Q: The target is a membrane trafficking protein from Eubacteriales, or possibly one domain of it: MSNQGNKNLMDLLNDKMLQVKLNNAIDMLKKGNTEELAKKLNKMDKNELIEKINEIDENKLKELNLKIDKDEMKKLINEVDMNSLSQLIGDRGDEIIDKLKKLLDSNQ

The starting design is a 92-residue minibinder: SVKSAAIDLAETIISLSKELKDLVKSNNLKTSSVDSIIEEVEKELELAKKVDEGDEEEMEAIAKRLKDYQDTLEIFVYYYAEIANQRKLNNN

Predicted starting complex, target first:
Amino acid sequence: MSNQGNKNLMDLLNDKMLQVKLNNAIDMLKKGNTEELAKKLNKMDKNELIEKINEIDENKLKELNLKIDKDEMKKLINEVDMNSLSQLIGDRGDEIIDKLKKLLDSNQ
Amino acid sequence: SVKSAAIDLAETIISLSKELKDLVKSNNLKTSSVDSIIEEVEKELELAKKVDEGDEEEMEAIAKRLKDYQDTLEIFVYYYAEIANQRKLNNN
């Protein structure tokens, strides 16, 4: 294996910014600090998150063999007030939720 | 090494997903979707431990699936954080 090939796989496996972001988010949620978490999610790169949601579509979920409780998740996300959500989570929050709704509906 | 990095990432995804599961439980939500991530990544961890370091195709496939599981976990963290925050505001 060439050094360039190993470097590409290592970069893939070592997304340190994401690992830190996820660990901090979960720590804040465990401490019940959901308002600060919402503020941090509002500042995150929404273009990057939307690209990830587009890449993890219905076909990808099947490839990953993930068993998602779509009925429960659809129920909860449909109760979210989209206007209030846009104010809380910032730009393109409604687009992210809409893409999540489409992801949850794609097996029909 | 790529093998040890894959093992580390798989263990990190499992650990973070278990912590997310606790959040989901504390919000009286079903955990089955998070359980599915844990179950599948535990399978990837075992594959990563067994993979021959010279098998570049299998190693690349494991790495790419682990990245996809990490991205899925990020989406779920976002999803459950927004649901938990909305419920906190509505609970007074």
């Amino acid at each position: 294996m060439s050094n360039q090939g190993n470097k590409n796989l290592m970069d893939l496996l070592n997304d340190k910014m994401l690992q830190v972001k996820l660990n901090n988010a979960i720590d804040m949620l465990k401490k019940g600090n959901t308002e600060e978490l919402a503020k941090k999610l509002n500042k995150m790169d929404k273009n990057e998150l939307i690209e990830k949601i587009n890449e993890i579509d219905e076909n990808k979920l099947k490839e990953l063999n993930l068993k998602i409780d779509k009925d429960e998740m659809k129920k909860l996300i449909n109760e979210v007030d989209m206007n209030s959500l846009s104010q809380l989570i910032g730009d393109r929050g409604d687009e992210i939720i809409d893409k999540l709704k489409k992801l949850l509906d794609s097996n029909q | 090494s790529v093998k040890s990095a894959a093992i580390d990432l798989a263990e990190t995804i499992i650990s973070l997903s278990k912590e997310l599961k606790d959040l989901v439980k504390s919000n009286n939500l079903k955990t089955s979707s998070v359980d599915s991530i844990i179950e599948e990544v535990e399978k990837e961890l075992e594959l990563a431990k067994k993979v021959d370091e010279g098998d570049e195709e299998e190693m690349e496939a494991i790495a790419k699936r682990l990245k996809d599981y990490q991205d899925t976990l990020e989406i779920f963290v976002y999803y459950y954080a927004e649901i938990a925050n909305q419920r906190k505001l509505n609970n007074n």

Where do they meet?

A: The binder's three helices meet a largely helical site, with helix 3 supplying most of the contact. The target offers hydrophobic residues such as L22, I26, M73 and I77, a loop running through L66 and I68, and charged residues including K30, K52 and K60. Every structure and effect on binding described here is a computed prediction, with none measured.

Q: How is D68T predicted to change binding?

A: It erodes binding. In helix 3, D68 lies against target K60 and L64 and forms a salt bridge with that lysine. The short, branched threonine may cover this patch poorly, but the design cannot be placed reliably on the target, so the cause is uncertain. The starting design remains the baseline, the best so far and the one each change is made on.

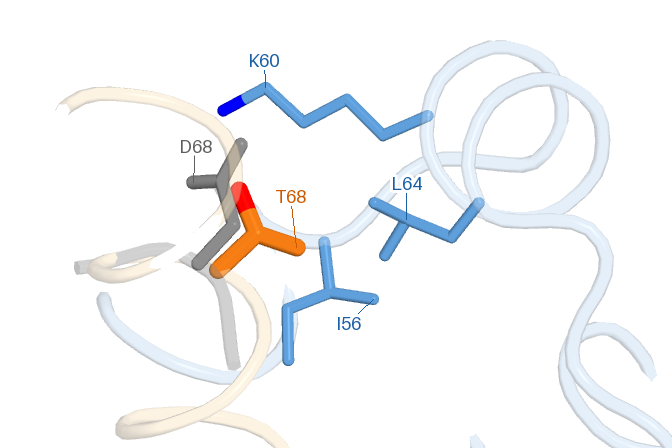
D68T is shown with the old side chain in gray, the new one in orange, and target I56, K60 and L64 in blue. Throughout, dashed lines are the polar contacts of just the one model drawn; some don't hold up in repeat predictions, and the text doesn't count them.

Q: Does V2S make for a weaker predicted binder?

A: No, binding is about the same. V2, at the start of helix 1, rests on target N6, L9 and M10, while serine only grazes that area. The valine's packing seems to contribute little. The baseline stays.

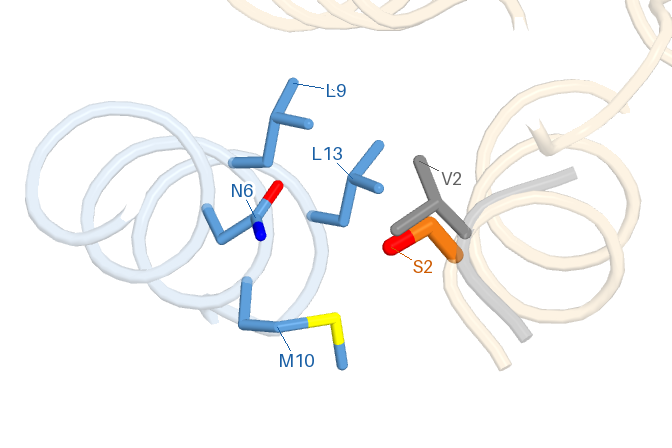
V2S is shown beside target N6, L9, M10 and L13.

Q: Is modelled binding diminished in the L23Y design?

A: No, it is greatly enhanced. In helix 1, L23 contacts target L29, and tyrosine keeps that contact while extending to target K30. Among other shifts, binder D22 gains a salt bridge with the same lysine. The broad ring probably gives the lysine's hydrocarbon stem a surface to lie on, leaving its charged tip free to pair. This design becomes the baseline.

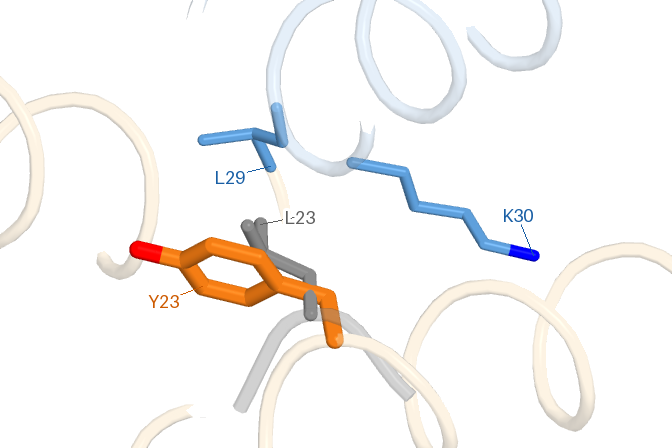
L23Y is shown with target L29 and K30.

Q: What is I37L expected to do to binding?

A: It boosts binding. I37 in helix 2 hardly reaches target L66, whereas leucine settles against it, and binder L89 also picks up target L85. The two side chains are the same size, so the benefit likely comes from shape, as leucine branches farther from the backbone. The change is carried forward.

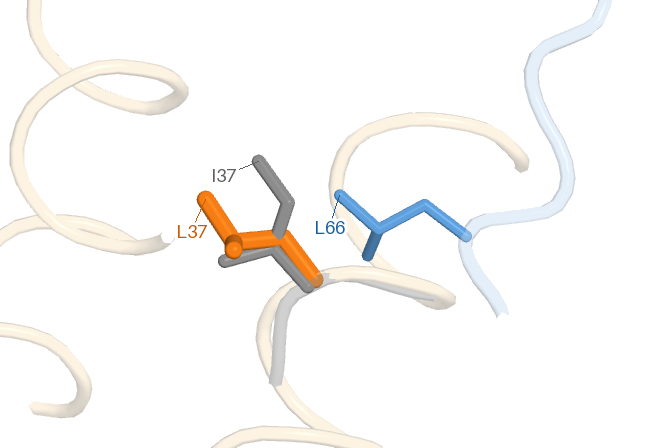
I37L is shown next to target L66.

Q: Does S32Y weaken the binder in the predictions?

A: Yes, it is weaker. S32 in helix 2 only brushes target K67 and D69, and tyrosine lies across both, along with target I68. The added contact does not explain the loss, though covering charged loop residues with a bulky ring could cost them favorable interactions with water. Serine stays.

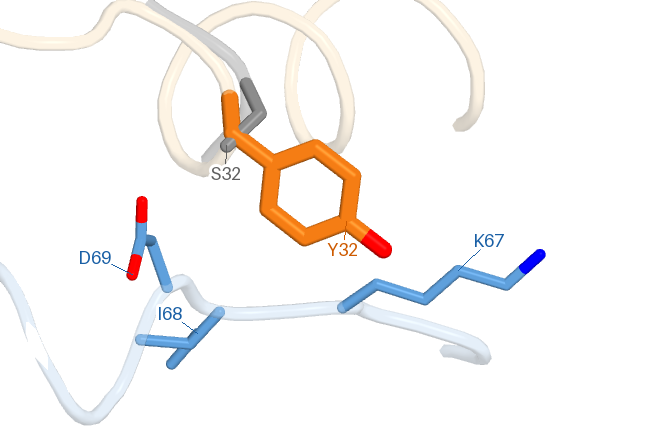
S32Y is shown with target K67, I68 and D69.

Q: How does E56R affect computed binding?

A: It leaves binding much as it is. E56 in helix 3 touches target M1 and hydrogen-bonds to its backbone. Arginine bonds instead to target N6 and the backbone of G5, apparently an even trade near the target's N-terminus. The change is not kept.

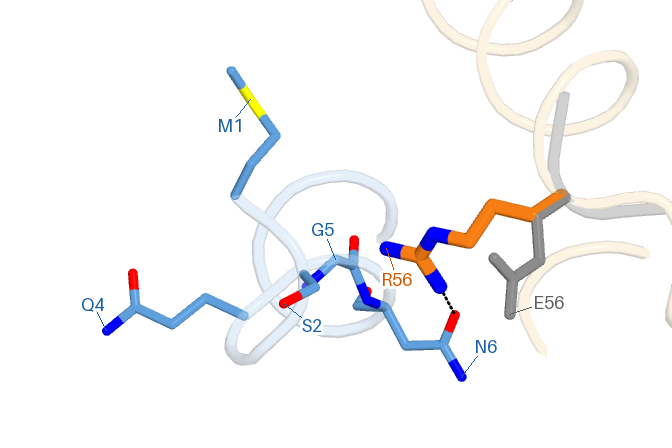
E56R is shown near target M1, G5 and N6.

Q: Is E82I predicted to give a weaker binder?

A: No, a stronger one. E82 in helix 3 holds a charge against hydrophobic target I89 and I97. Isoleucine contacts target V80, L85 and I97, and elsewhere binder S32 gains a hydrogen bond to target D69. A nonpolar side chain presumably avoids the cost of stripping water from a carboxylate in this greasy patch. This is the new baseline.

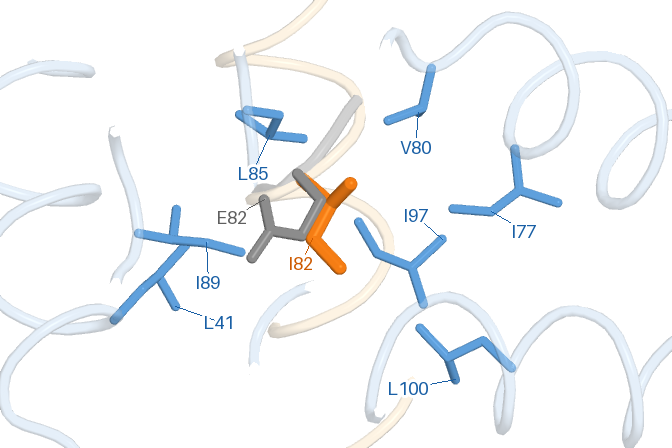
E82I is shown among target residues including V80, L85, I89 and I97.

Q: Does predicted binding fall with Y69F?

A: No, it holds steady. Y69 in helix 3 lies on target L64 and L66 and hydrogen-bonds to the L64 backbone. Phenylalanine loses the bond but keeps the packing, which suggests that the hydroxyl is dispensable. The baseline retains tyrosine.

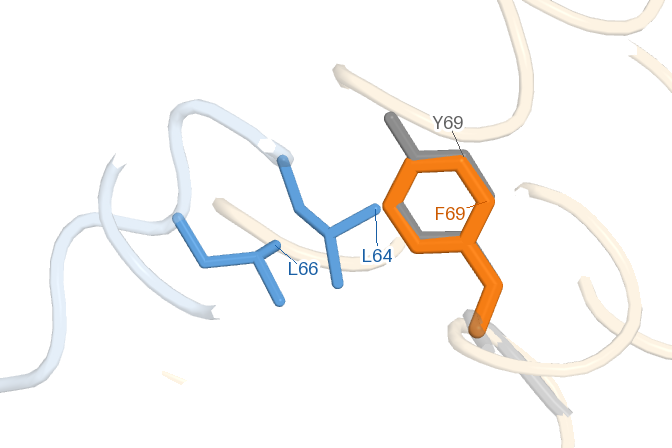
Y69F is shown with target L64 and L66.

Q: How does the pair K30S/E40V change modelled binding?

A: It makes little difference. In the loop after helix 1, binder K30 leans on target E72. Serine gives up that packing, keeps the backbone hydrogen bond and adds a bond to target D69. In helix 2, valine loses E40's hydrogen bond to target N65 but still touches target N65 and L66. The changes may each be neutral or may offset one another, and neither is kept.

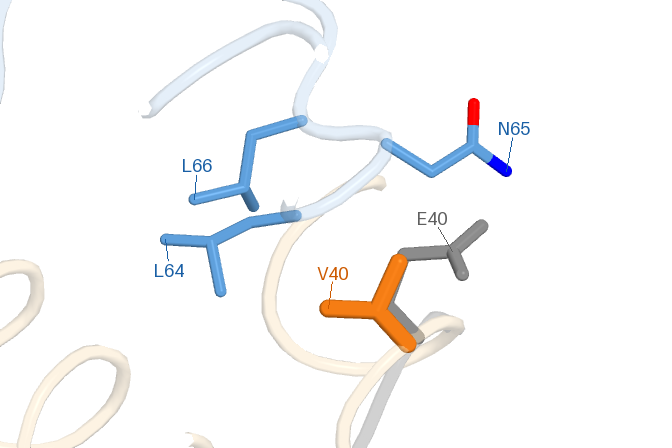
E40V is shown beside target L64, N65 and L66.

Q: Should R65N be expected to weaken binding?

A: No, binding is essentially unchanged. R65 in helix 3 rests against target L64, which the shorter asparagine scarcely reaches. That contact seems to matter little, perhaps because binder D68 and Y69 also cover this leucine. The baseline stands.

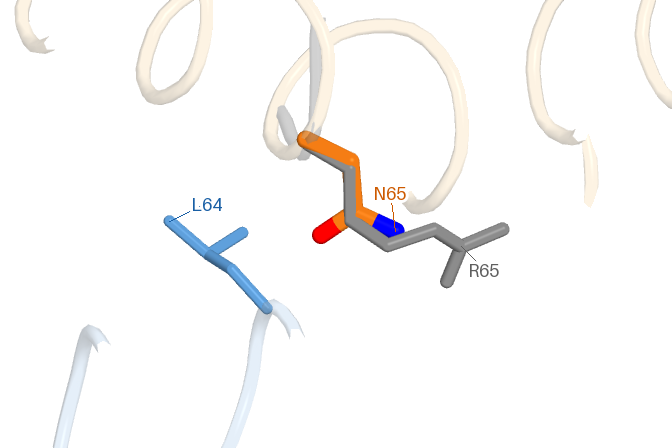
R65N is shown next to target L64.

Q: Is computed binding diminished with L29F?

A: No, it is about level. Binder L29, in the loop after helix 1, contacts target L76, and phenylalanine does the same. The larger ring finds no new partner, and leucine stays.

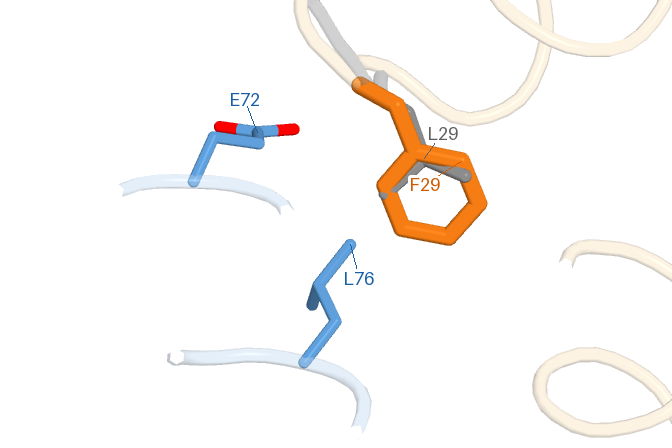
L29F is shown with target E72 and L76.

Q: What does L37M/Y79N do to predicted binding?

A: It erodes binding severely. Methionine at binder position 37 still meets target L66. In helix 3, Y79 packs against target M73 and I77 and hydrogen-bonds to the M73 backbone, but asparagine retains only the I77 contact. Binder Y80 moves onto target M73, while binder I83 loses target I77. Replacing a large ring with a small polar group in hydrophobic surroundings is a plausible cause, though the paired changes prevent assigning the loss to either. Both are dropped.

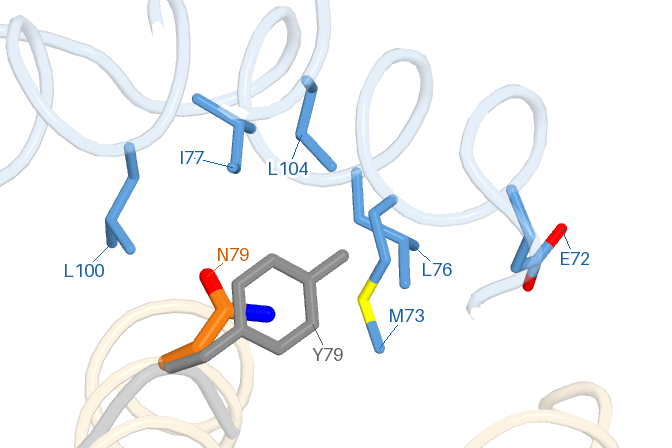
Y79N is shown among target residues including M73, L76 and I77.

Q: Does D68L make the modelled binding weaker?

A: No, it is about the same. Leucine loses the salt bridge to target K60, but it also removes a negative charge near target E55 and lies against E55, I56, K60 and L64. The salt bridge therefore looks replaceable. Leucine may compensate through packing that threonine could not supply, although D68T was made on an earlier baseline. Aspartate is retained.

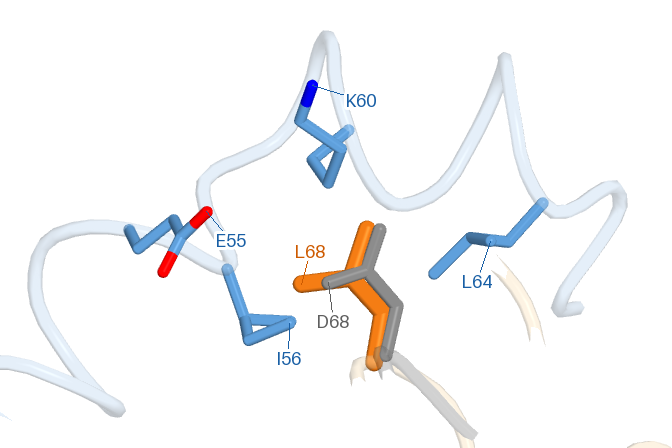
D68L is shown with target E55, I56, K60 and L64.

Q: Is expected binding reduced in the A63K/N85I design?

A: No, it is enhanced. Both positions are in helix 3. A63 touches target L9 and L13, whereas lysine forms a salt bridge with target D11. N85 touches target L88, whereas isoleucine sits against target A38 and L85. In helix 1, binder D8 gains a salt bridge with target K16, while binder V2 and A5 lose packing. The gain could come from charge pairing, hydrophobic fit or both, and the two changes enter the baseline together.

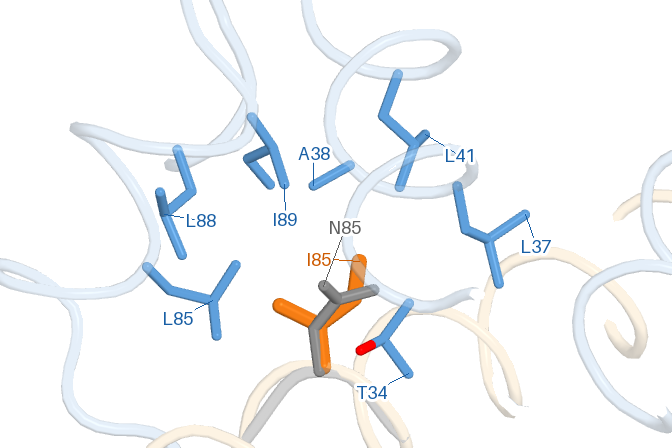
N85I is shown among target residues including A38, L85 and L88.

Q: How does S36F alter the binding prediction?

A: It leaves it roughly where it is. S36 in helix 2 touches target K67 and hydrogen-bonds to its backbone. Phenylalanine keeps the contact without the bond, and binder E40 and Y69 slip off target L66. The ring's larger surface may just balance those losses. The baseline is unchanged.

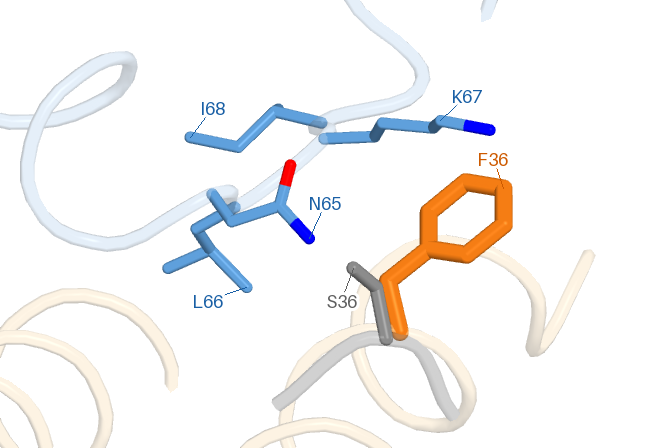
S36F is shown along target N65, L66, K67 and I68.

Q: Does S33P/E40F make a weaker binder by prediction?

A: No, binding is comparable. In helix 2, proline loses S33's hydrogen bond to the backbone of target D69, keeps target I68 and adds M73. Phenylalanine stays on target N65 and L66 without E40's hydrogen bond, and binder S36 and L37 lose their hold on the same loop. Together the changes seem to exchange polar contacts for nonpolar ones at no net gain, and neither is carried forward.

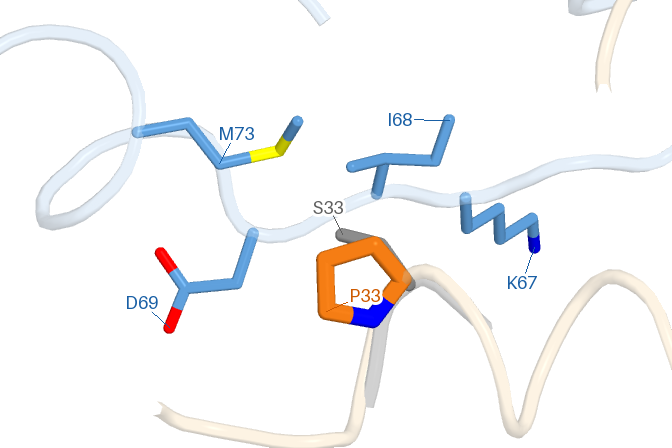
S33P is shown with target K67, I68, D69 and M73.

Q: Is modelled binding diminished by Y79F?

A: No, it stays about the same. In this baseline, Y79 contacts target M73, I77, L100 and L104 and bonds to the M73 backbone. Phenylalanine lies against target M73, L76 and I77 with no such bond. The hydroxyl thus appears unnecessary, and if position 79 caused the loss in L37M/Y79N, the missing ring is the likelier reason. Tyrosine stays.

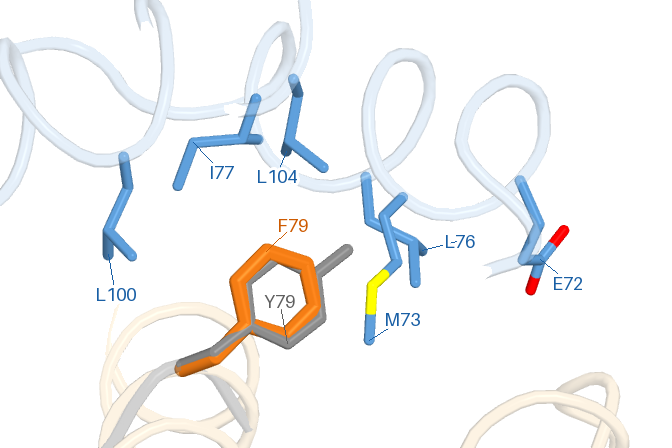
Y79F is shown among target M73, L76, I77, L100 and L104.

Q: What is the predicted effect of A81F on binding?

A: It has little effect. A81 in helix 3 touches target L37, while phenylalanine also reaches target A25, M28, L29, K40 and L41. Elsewhere, binder K67, E74 and Q86 lose packing against target D15, L18 and D81, respectively. Making room for the ring may shift the helix enough to cancel its benefit. The change is not kept.

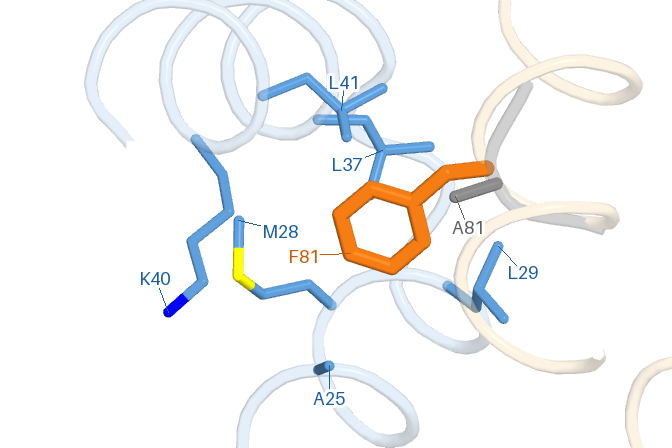
A81F is shown with target A25, M28, L29, L37, K40 and L41.

Q: Which design comes out best overall?

A: The one carrying L23Y/I37L/A63K/E82I/N85I, which is predicted to bind far better than the start and has a confidently modelled interface. Its sequence is: SVKSAAIDLAETIISLSKELKDYVKSNNLKTSSVDSLIEEVEKELELAKKVDEGDEEEMEAIKKRLKDYQDTLEIFVYYYAIIAIQRKLNNN

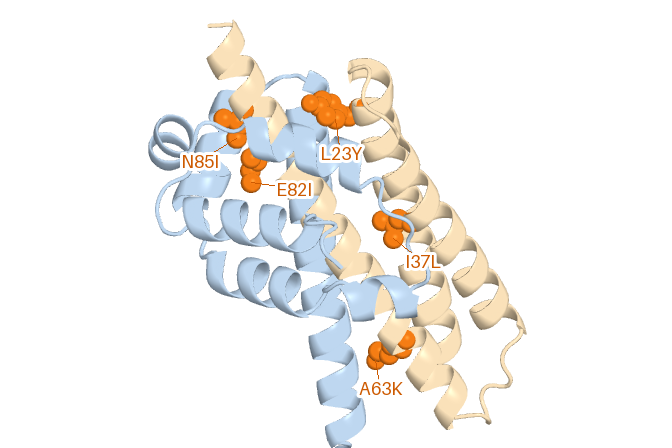
The final complex is shown with the target in pale blue, the binder in pale orange and the side chains that differ from the start as orange spheres.

Q: What does this target want from a binder?

A: The predictions favor a long hydrophobic face with complementary charges beside it. On binder helix 3, L73, I75, F76, V77, Y78 and Y79 form the middle of that face, with either tyrosine or phenylalanine serving at 79. Isoleucine is preferred to glutamate at 82, and isoleucine at 85 with lysine at 63 is favored as a pair. On the other helices, the preferences are tyrosine at 23, against target L29 and K30, and leucine at 37, against target L66. Around this packing, binder E19 and D22 pair with target K30, and binder D71 and E74 with target K52.

The predictions argue against threonine at binder position 68, tyrosine at 32 and the L37M/Y79N combination. Individual hydrogen bonds often appear expendable, and phenylalanine at 29, 36 or 81 brings no net benefit. What they favor is a side chain whose shape and polarity suit its patch of the target, since extra contact alone does not reliably improve predicted binding.